The target is the urease accessory protein UreF from Enterococcus.

Target sequence: MITNLFLFQMNDSNFPIGSFSHSYGFETYLHQERIKDAEAFEAWLRQFLTHQVLSTDGLAIRKSFEALERESLTDVLEINRELNSLLLPSEMRQANKKMGQQFLNIGNSLMEEALLNNYQLQLKEQQLAPHPAIVFGLLAYCSQADVTETLSVYLLNTTIAMVQNAVRGVPIGQVAGQKIIYRLSQEIPQMTENICNLSNDHFGATAPGIEIAQMQHEFLFARNFMS

Starting minibinder sequence: GIEVEVFINDKEYTFKLRLRIDKEDVNELVEATLAFFIFELIEETEEYKVYEGEFEYDPKDDLEKVLREIAHAIKNFVSMLRSF

Backbone model:
């Protein structure tokens, strides 16, 4: 029953990487774009959570818990690899890789778990960067959290991180930020349930209308018709 | 509508997404999202805007797997753009 305190620790602002994984792109966004008020920011964040976070980080955490129940670290590593390939700009990808490693290093210093040690060894052998969402899921699993608890705290952490960045860049006040967190937190239980009901095929090539039109020496040409 | 082109550079293990979006479908939140993912506007006509972003993929993956993962990421991204 104390496992929830560790999830709380990972969500704490004093935990060096608890809110890290989505913040880099937001600062760039605020410099280049005009989300003008709290209402527009909240609408954007809801859709970001729903269309990006749930089906990437959320699904990856759920799939990792399922893989660990089967005692398959191999499957966890494959989920990590797939998640690393998802839509991040090259600059953010490098920063994300460094943060994932820092998160894992902290996790290893807090816990003496064979699972975490084996994960780090396999990452090194495969020259694979740890993804922060996978590290979060592994640490939560090792602390005996269940998957629904883990997903809810991850979504809350993401929400808080994005709002805190918005307070700094979108001129929204601290109180407006807290109101956004409060309202989106009421939706997190449903978002968690939605993650649990997602198809495992979500990472596969099931996107409709994507066709590869041409491959050239250094480039492949693909066309997607979205209707 | 939204049209997507993918350009894969197998020497640098990167890919570019080029999005052509009809002007009627471009709004503040669409542009906010594109800026968030560091897309640049590279062409604008009377009828549409074209945005381009560059991303990395894992050099250990074979091409079929890379294309499958890119297709999934594009589906999620376009769904977000259409939600606005």
């Amino acid at each position: 029953m104390i496992t929830n305190l560790f999830l709380f620790q990972m969500n704490d602002s004093n935990f060096p990487i608890g809110s890290f994984s989505h913040s880099y792109g937001f600062e760039t966004y605020l410099h280049q774009e005009r989300i003008k008020d709290a209402e527009a920011f909240e609408a954007w964040l809801r859709q970001f959570l729903t269309h990006q976070v749930l089906s990437t980080d959320g699904l990856a955490i759920r799939k990792s818990f399922e893989a660990l129940e089967r005692e398959s670290l191999t499957d966890v590593l494959e989920i990590n690899r797939e998640l690393n390939s998802l839509l991040l700009p090259s600059e953010m990808r490098q920063a994300n890789k460094k943060m994932g490693q820092q998160f894992l290093n902290i996790g290893n210093s807090l816990m003496e778990e064979a699972l975490l040690n084996n994960y780090q060894l396999q990452l090194k052998e495969q020259q694979l960067a740890p993804h922060p969402a996978i590290v979060f899921g592994l640490l939560a699993y090792c602390s005996q959290a269940d998957v629904t608890e883990t997903l809810s705290v991850y979504l809350l952490n993401t929400t808080i991180a994005m709002v805190q960045n918005a307070v700094r860049g979108v001129p929204i006040g601290q109180v407006a930020g807290q109101k956004i967190i409060y309202r989106l937190s009421q939706e997190i239980p449903q978002m968690t349930e939605n993650i649990c009901n997602l198809s495992n095929d979500h990472f596969g090539a099931t996107a409709p209308g994507i066709e590869i039109a041409q491959m050239q020496h250094e480039f492949l040409f693909a066309r997607n018709f979205m209707s | 509508g939204i049209e997507v082109e993918v350009f894969i550079n197998d020497k640098e293990y990167t890919f570019k997404l080029r999005l052509r979006i009809d002007k009627e479908d471009v709004n503040e939140l669409v542009e906010a999202t594109l800026a968030f993912f560091i897309f640049e506007l590279i062409e604008e006509t009377e009828e549409y805007k074209v945005y381009e972003g560059e991303f990395e993929y894992d050099p250990k993956d074979d091409l079929e797997k890379v294309l499958r993962e890119i297709a999934h990421a594009i589906k999620n991204f376009v769904s977000m753009l259409r939600s606005f």

All structures and outcomes here are computed predictions, and none has been tested at the bench.

The first step pairs F36S with E56D, and the design ranks lower than the start, which remains the current lead. F36, on the binder's first helix, packs against target G25, F26, Y29, W44, F48 and M162, whereas serine reaches only F26. Binder D56 keeps the glutamate's contacts, including the salt bridge to target R93. The likelier culprit is therefore the loss of a large ring from an aromatic pocket, though neither mutation is tested alone.

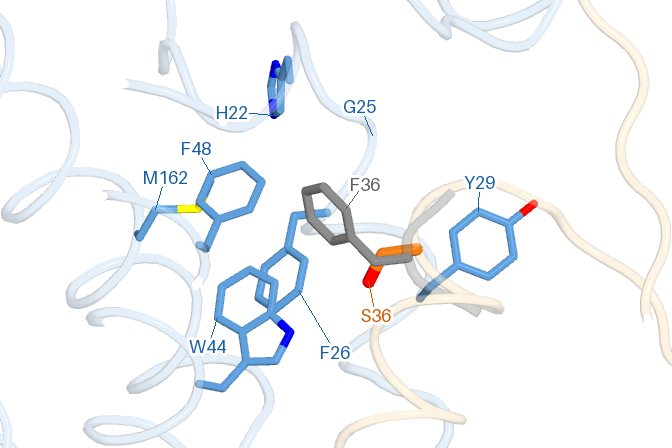
F36S is shown with the old side chain in gray, the new one in orange and target residues, including F26, W44 and F48, in blue. Each close-up shows one of several predicted models, with close polar atoms joined by dashes; the description keeps to bonds found in a majority of the models.

Step 2 makes E69I, and the modelled interface improves. On the binder's second helix, E69 presses against target E82, putting two negative charges side by side. Isoleucine rests on target S85 instead. The gain plausibly comes from trading that repulsion for uncharged packing, and this variant becomes the current lead.

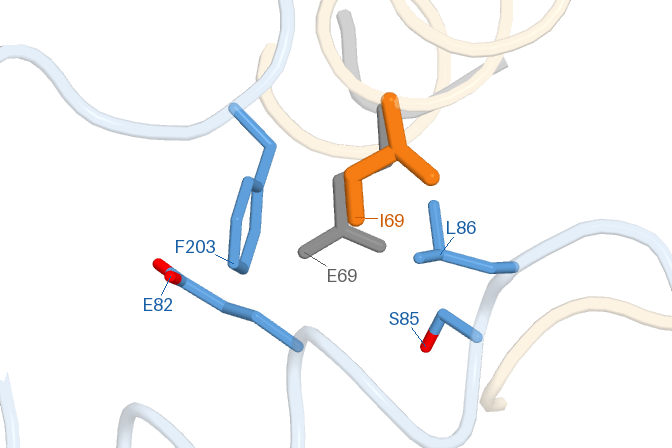
E69I is shown beside target E82, S85, L86 and F203.

With E56H and D61E, step 3 ranks about level with the current lead and is not kept. On the binder's fourth strand, histidine gives up the salt bridge to target R93 but still lies against it, and forms a main-chain hydrogen bond with target L88. The longer loop residue E61 reaches target R81 and the E82 backbone, but also nears the negative charge of E78. Gains and losses may simply cancel.

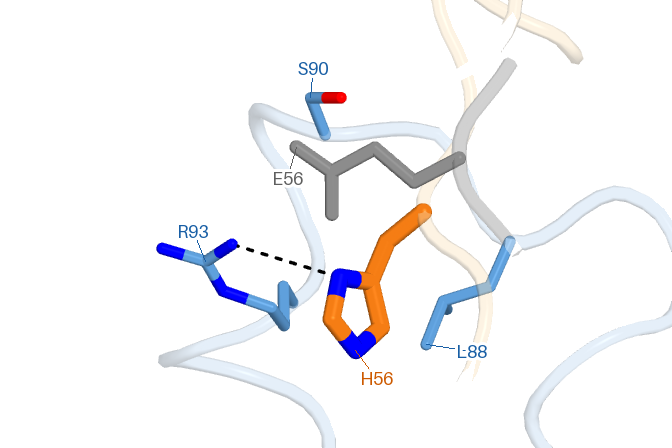
E56H is shown with target L88, S90 and R93.

Step 4 combines E5P and A32K, and underperforms by a wide margin in silico. Binder E5 leans on target L220, which proline hardly reaches. Binder K32 keeps alanine's contact with target I35 and adds packing and a backbone hydrogen bond at R34. These contacts do not explain so large a fall. Proline may disrupt the binder's first strand, since it lacks an amide hydrogen, or lysine may sit poorly near the target's basic R34 and K36. Both are dropped.

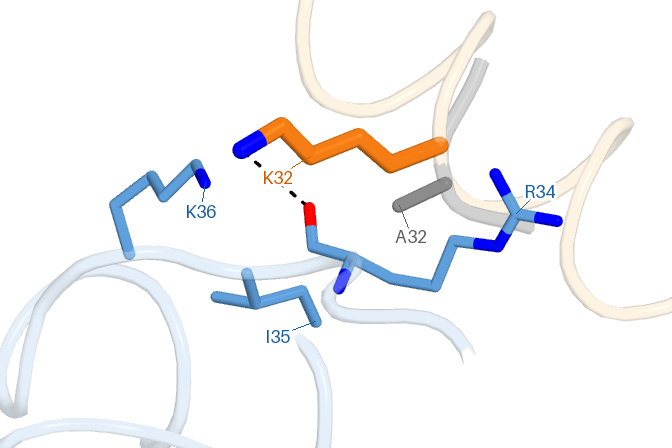
A32K is shown next to target R34, I35 and K36.

I38H, in step 5, leaves the ranking essentially unchanged. In the loop after the binder's first helix, isoleucine lies against target P89 and M92. Histidine keeps P89 and exchanges M92 for E91, while binder F36 picks up the M92 contact. The site seems to tolerate a polar ring, but the current lead keeps isoleucine.

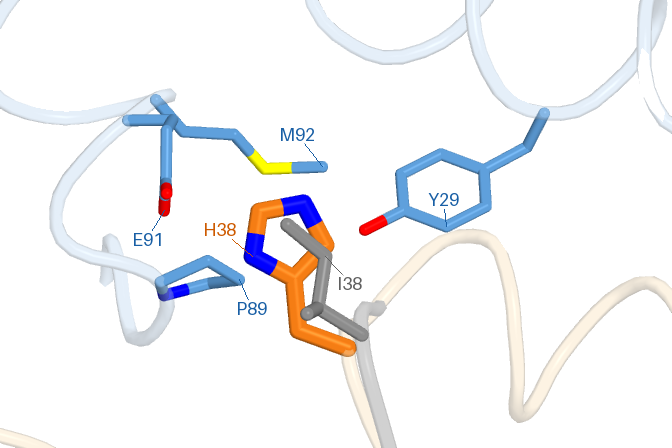
I38H is shown among target Y29, P89, E91 and M92.

Step 6 introduces F37D and E56R, and the design ranks far lower. In the current lead, binder F37 rests on target Q52, and binder E56 hydrogen-bonds to target S90 and pairs with R93. The variant cannot be placed reliably on the target, so there are no new contacts to read. A carboxylate near the aromatic pocket and an arginine facing target R93 could each be costly, and neither is carried forward.

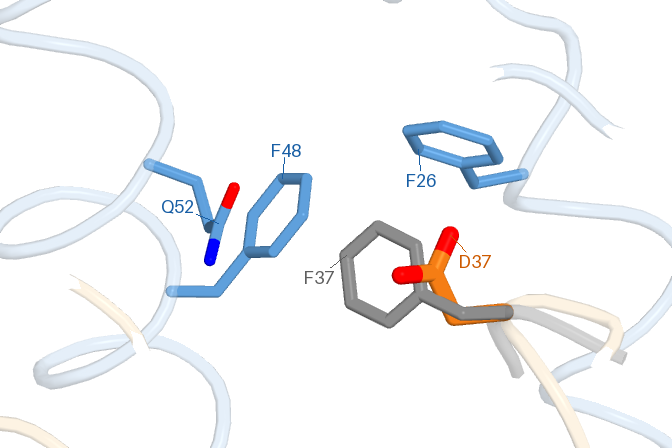
F37D is laid onto the earlier design's pose, with target F26, F48 and Q52.

Step 7 tries I38G with K60R and comes out about even, so the current lead stands. Glycine leaves only a trace of the binder's contact with target P89 and none with M92. At binder loop position 60, arginine keeps lysine's hydrogen bond to the target Q126 backbone, while approaching the like charge of R81. The lost packing carries no evident net cost in this pairing.

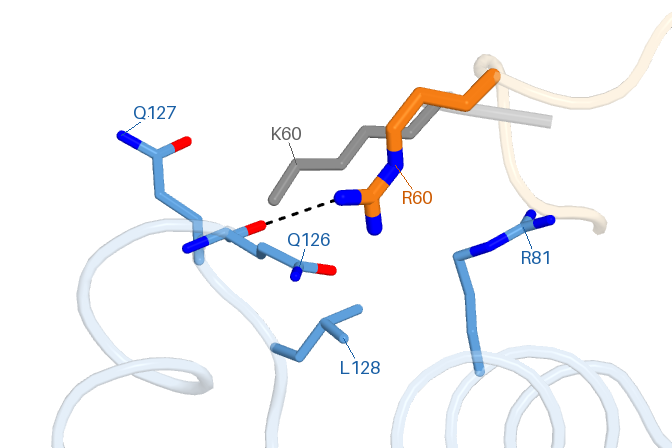
K60R is shown with target R81, Q126, Q127 and L128.

D58T and K60W make up step 8, and the predicted binding is about as tight as before. Threonine gives up the binder's salt bridge from position 58 to target R81 and gains a backbone hydrogen bond with S85. Tryptophan leaves target Q126 to lie across R81, E82 and S85 and hydrogen-bond to E78. The binder loop appears to swap one workable arrangement for another, and the pair is set aside.

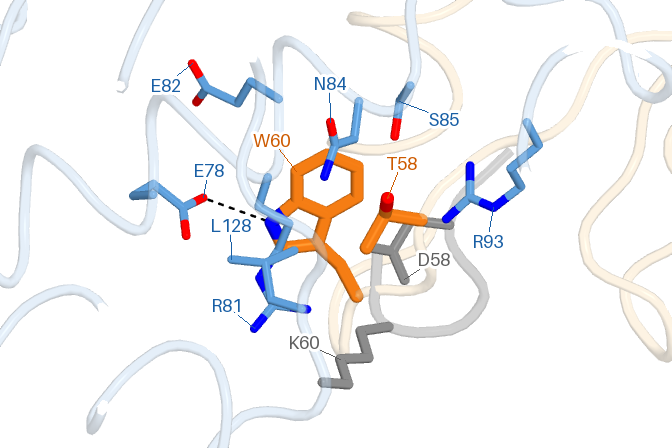
K60W and D58T are shown with target residues including E78, R81, E82 and S85.

Step 9 joins I8L to K60R, and the result outperforms the current lead in silico. On the binder's first strand, I8 has no consistent target contact, and leucine only grazes target N224 and F225. Binder R60 holds the target Q126 backbone just as lysine does. The contacts offer little explanation, and neither mutation can be credited alone. Both pass into the new current lead.

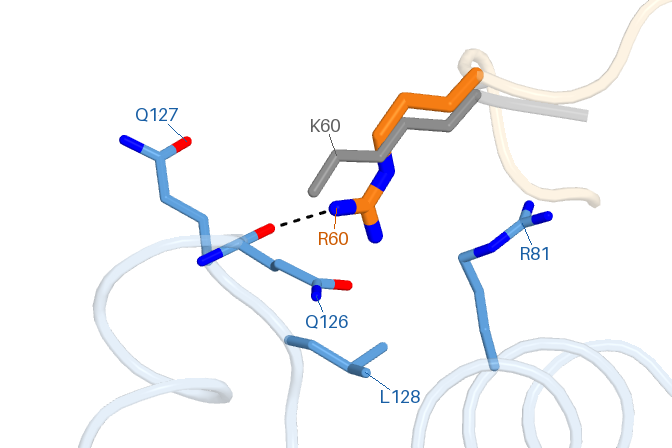
K60R is shown near target R81 and the Q126 to L128 loop.

In step 10, L8H and T33Y together make the modelled interface deteriorate. Histidine merely brushes target E218 and F219. Binder T33 hydrogen-bonds to target W44, whereas tyrosine packs against W44 and Q52 and moves its hydrogen bond to Q52. The binder also shifts, losing among other contacts the salt bridge from its K65 to target E78. The bulky ring may force that movement, though the histidine could contribute. Neither is kept.

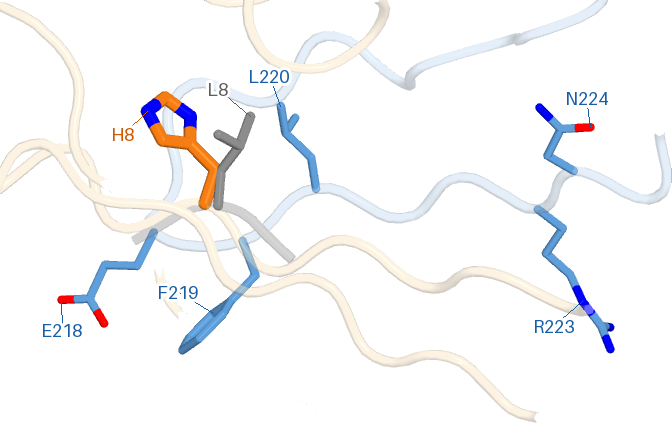
L8H is shown with target E218, F219, L220, R223 and N224.

Step 11 applies L8I and F15Y, and ranks higher. The restored isoleucine now settles on target L220. On the binder's second strand, F15 has no stable partner going into this step, but tyrosine hydrogen-bonds to the backbone of target S85 and L87. A hydroxyl that satisfies exposed main-chain groups is an attractive explanation, although it is not separated from the reversion. The current lead now carries F15Y, K60R and E69I.

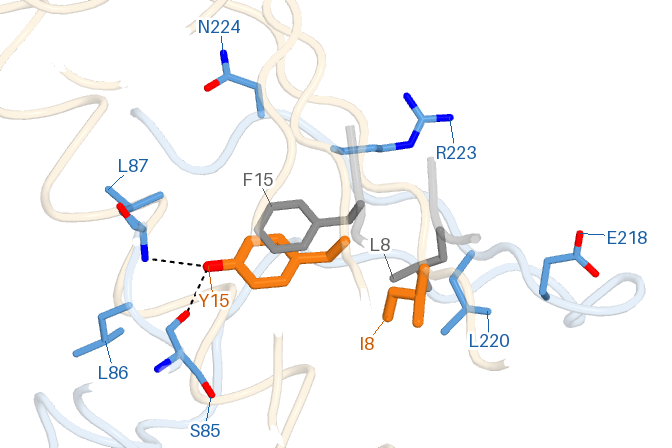
L8I and F15Y are shown with target residues including S85, L87 and L220.

H72R, in step 12, makes no appreciable difference to the ranking. From the binder's second helix, histidine packs against target L86, H202 and F203 and hydrogen-bonds to the S55 and H202 backbones. Arginine keeps the S55 and L86 contacts and adds a salt bridge to target E82, but comes close to target K63. The new ion pair probably just offsets that repulsion and the lost contacts, and histidine stays.

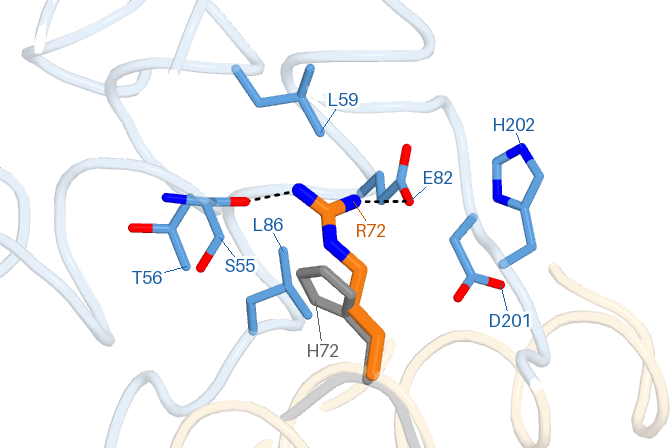
H72R is shown with target residues including S55, E82, L86 and H202.

Step 13 couples I38G with K75E, and the variant is predicted to bind more weakly. Glycine sheds the packing against target E91 and M92 and scarcely meets P89. Binder K75 only skims target H202, while glutamate forms a salt bridge with target R223, which on its face looks favorable. The tie with I38G in step 7 casts some suspicion on K75E, but the background differs and the lost packing could matter here. Both are discarded.

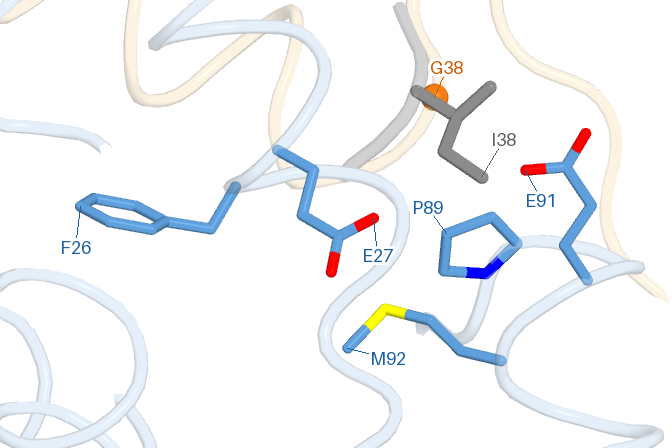
I38G is shown with target F26, E27, P89, E91 and M92.

Step 14 makes A35L, and the design holds level in silico. Alanine, on the binder's first helix, is in glancing contact with target R34. Leucine packs against that arginine, and binder E31 gains a salt bridge to it, but binder E40 ends up near the like charge of target E91. Extra bulk against a flexible polar side chain seems to buy little, and it is not adopted.

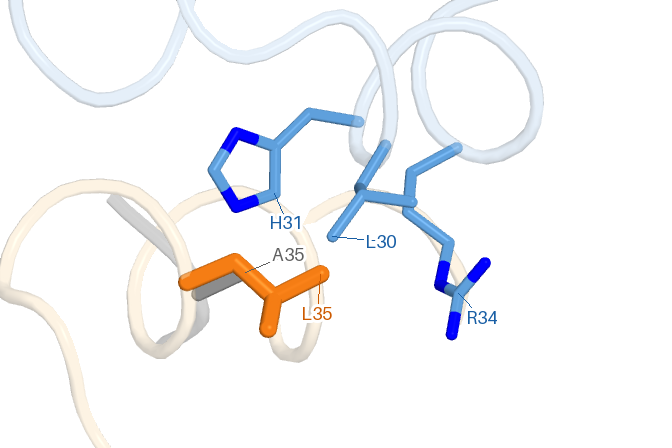
A35L is shown beside target L30, H31 and R34.

With I38M and K65M in step 15, the modelled interface neither improves nor deteriorates. Binder M38 keeps target P89 and E91 but loses M92. On the binder's second helix, M65 forfeits lysine's salt bridges to target E78 and E82, yet also escapes the repulsion from R81. In a patch of such mixed charge, those bridges may be worth less than they look. The current lead is unchanged.

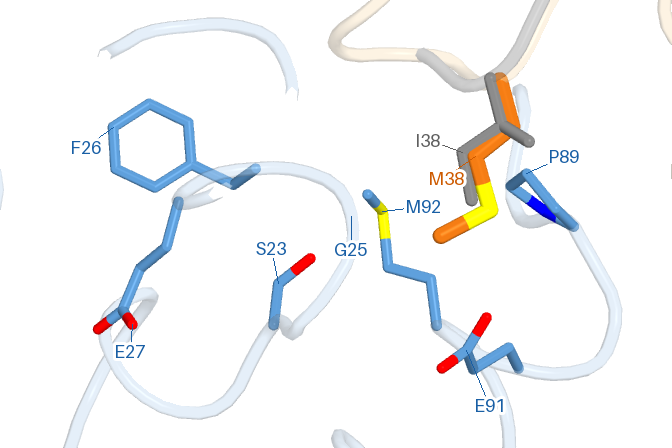
I38M is shown with target residues including F26, P89, E91 and M92.

Step 16 tests D10E, which ranks about the same and is not retained. The aspartate, in a binder loop, lies against target M215, while glutamate leaves it and makes only slight contact with F221. With the charge conserved, the exact reach of this side chain appears to matter little.

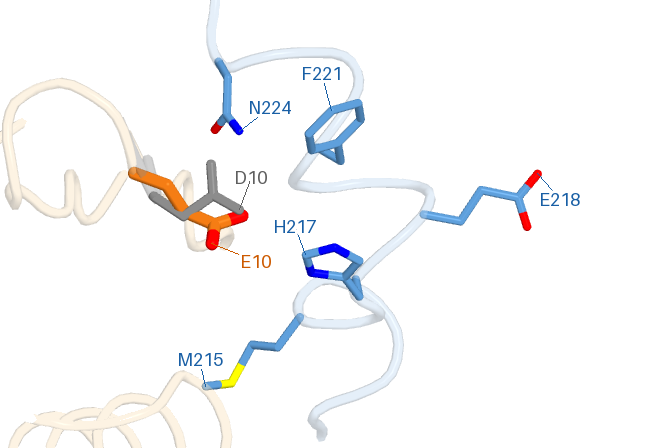
D10E is shown with target M215, H217, E218, F221 and N224.

V78I, in step 17, leaves the predicted binding much as it is. Valine, on the binder's second helix, touches target M226, and isoleucine holds no lasting contact despite its extra carbon. That suggests a minor role for this contact, and the current lead keeps valine.

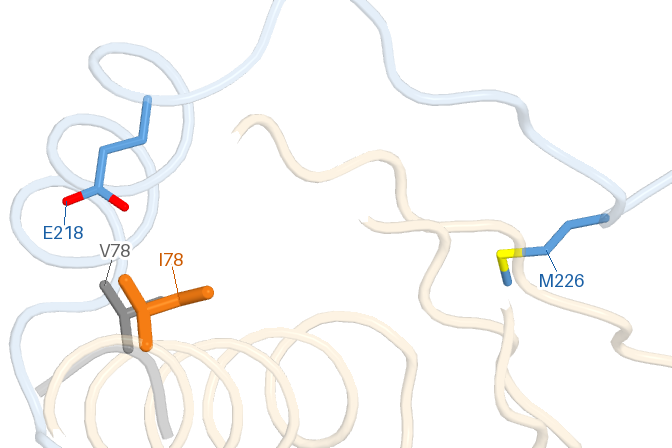
V78I is shown near target E218 and M226.

Step 18 makes S79Q, and the variant ranks alongside the current lead without replacing it. Near the end of the binder's second helix, serine and glutamine both rest against target H51. The longer side chain finds no new partner, which fits the flat result.

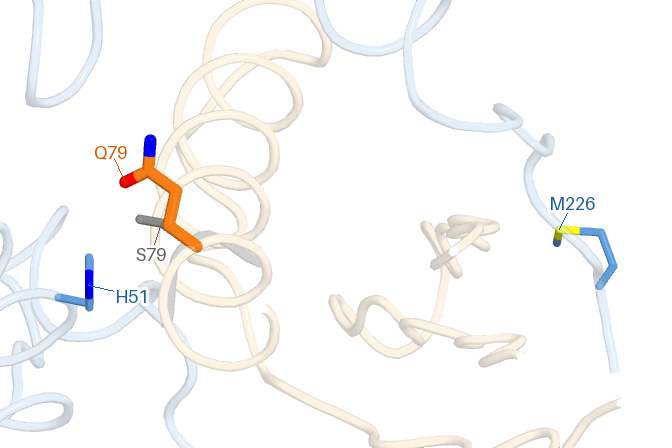
S79Q is shown with target H51 and M226.

The best design overall is the one from step 11. It differs from the start by F15Y, K60R and E69I, ranks far higher, and has a confidently predicted interface.

Its sequence is: GIEVEVFINDKEYTYKLRLRIDKEDVNELVEATLAFFIFELIEETEEYKVYEGEFEYDPRDDLEKVLRIIAHAIKNFVSMLRSF

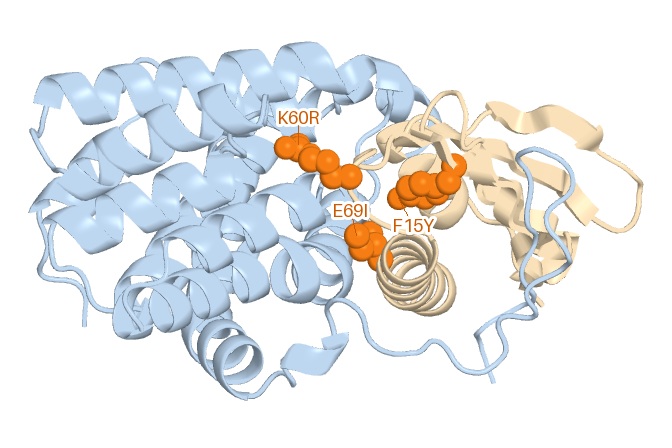
The whole final complex is shown with the target in pale blue, the binder in pale orange and the side chains that differ from the start as orange spheres.

The predictions favor a binder that covers the target's W44 and F48 region with large nonpolar side chains, here F36, F37, M80 and F84, with a small hydrogen-bonding T33 alongside. Along the target's S85 to R93 stretch, they favor an uncharged, aliphatic residue at binder position 69, the only gain traced to a single mutation. The best design also has Y15 bonding to the target backbone there, F55 and F77 against target L87, and E56 paired with target R93, although a variant lacking that salt bridge holds level. Its R60 reaches the target Q126 backbone, but is never shown to help alone.

Binder positions 10, 35, 38, 72, 78 and 79 each accept a single substitution with little effect, as do 58, 61 and 65 within pairs. The clearest thing to avoid is an acid at binder position 69, next to target E82. On the weaker evidence of paired mutations, the predictions also disfavor small or charged replacements for binder F36 and F37, arginine facing target R93, proline in the first strand, lysine at 32, a bulky ring at 33, histidine at 8 and glutamate at 75.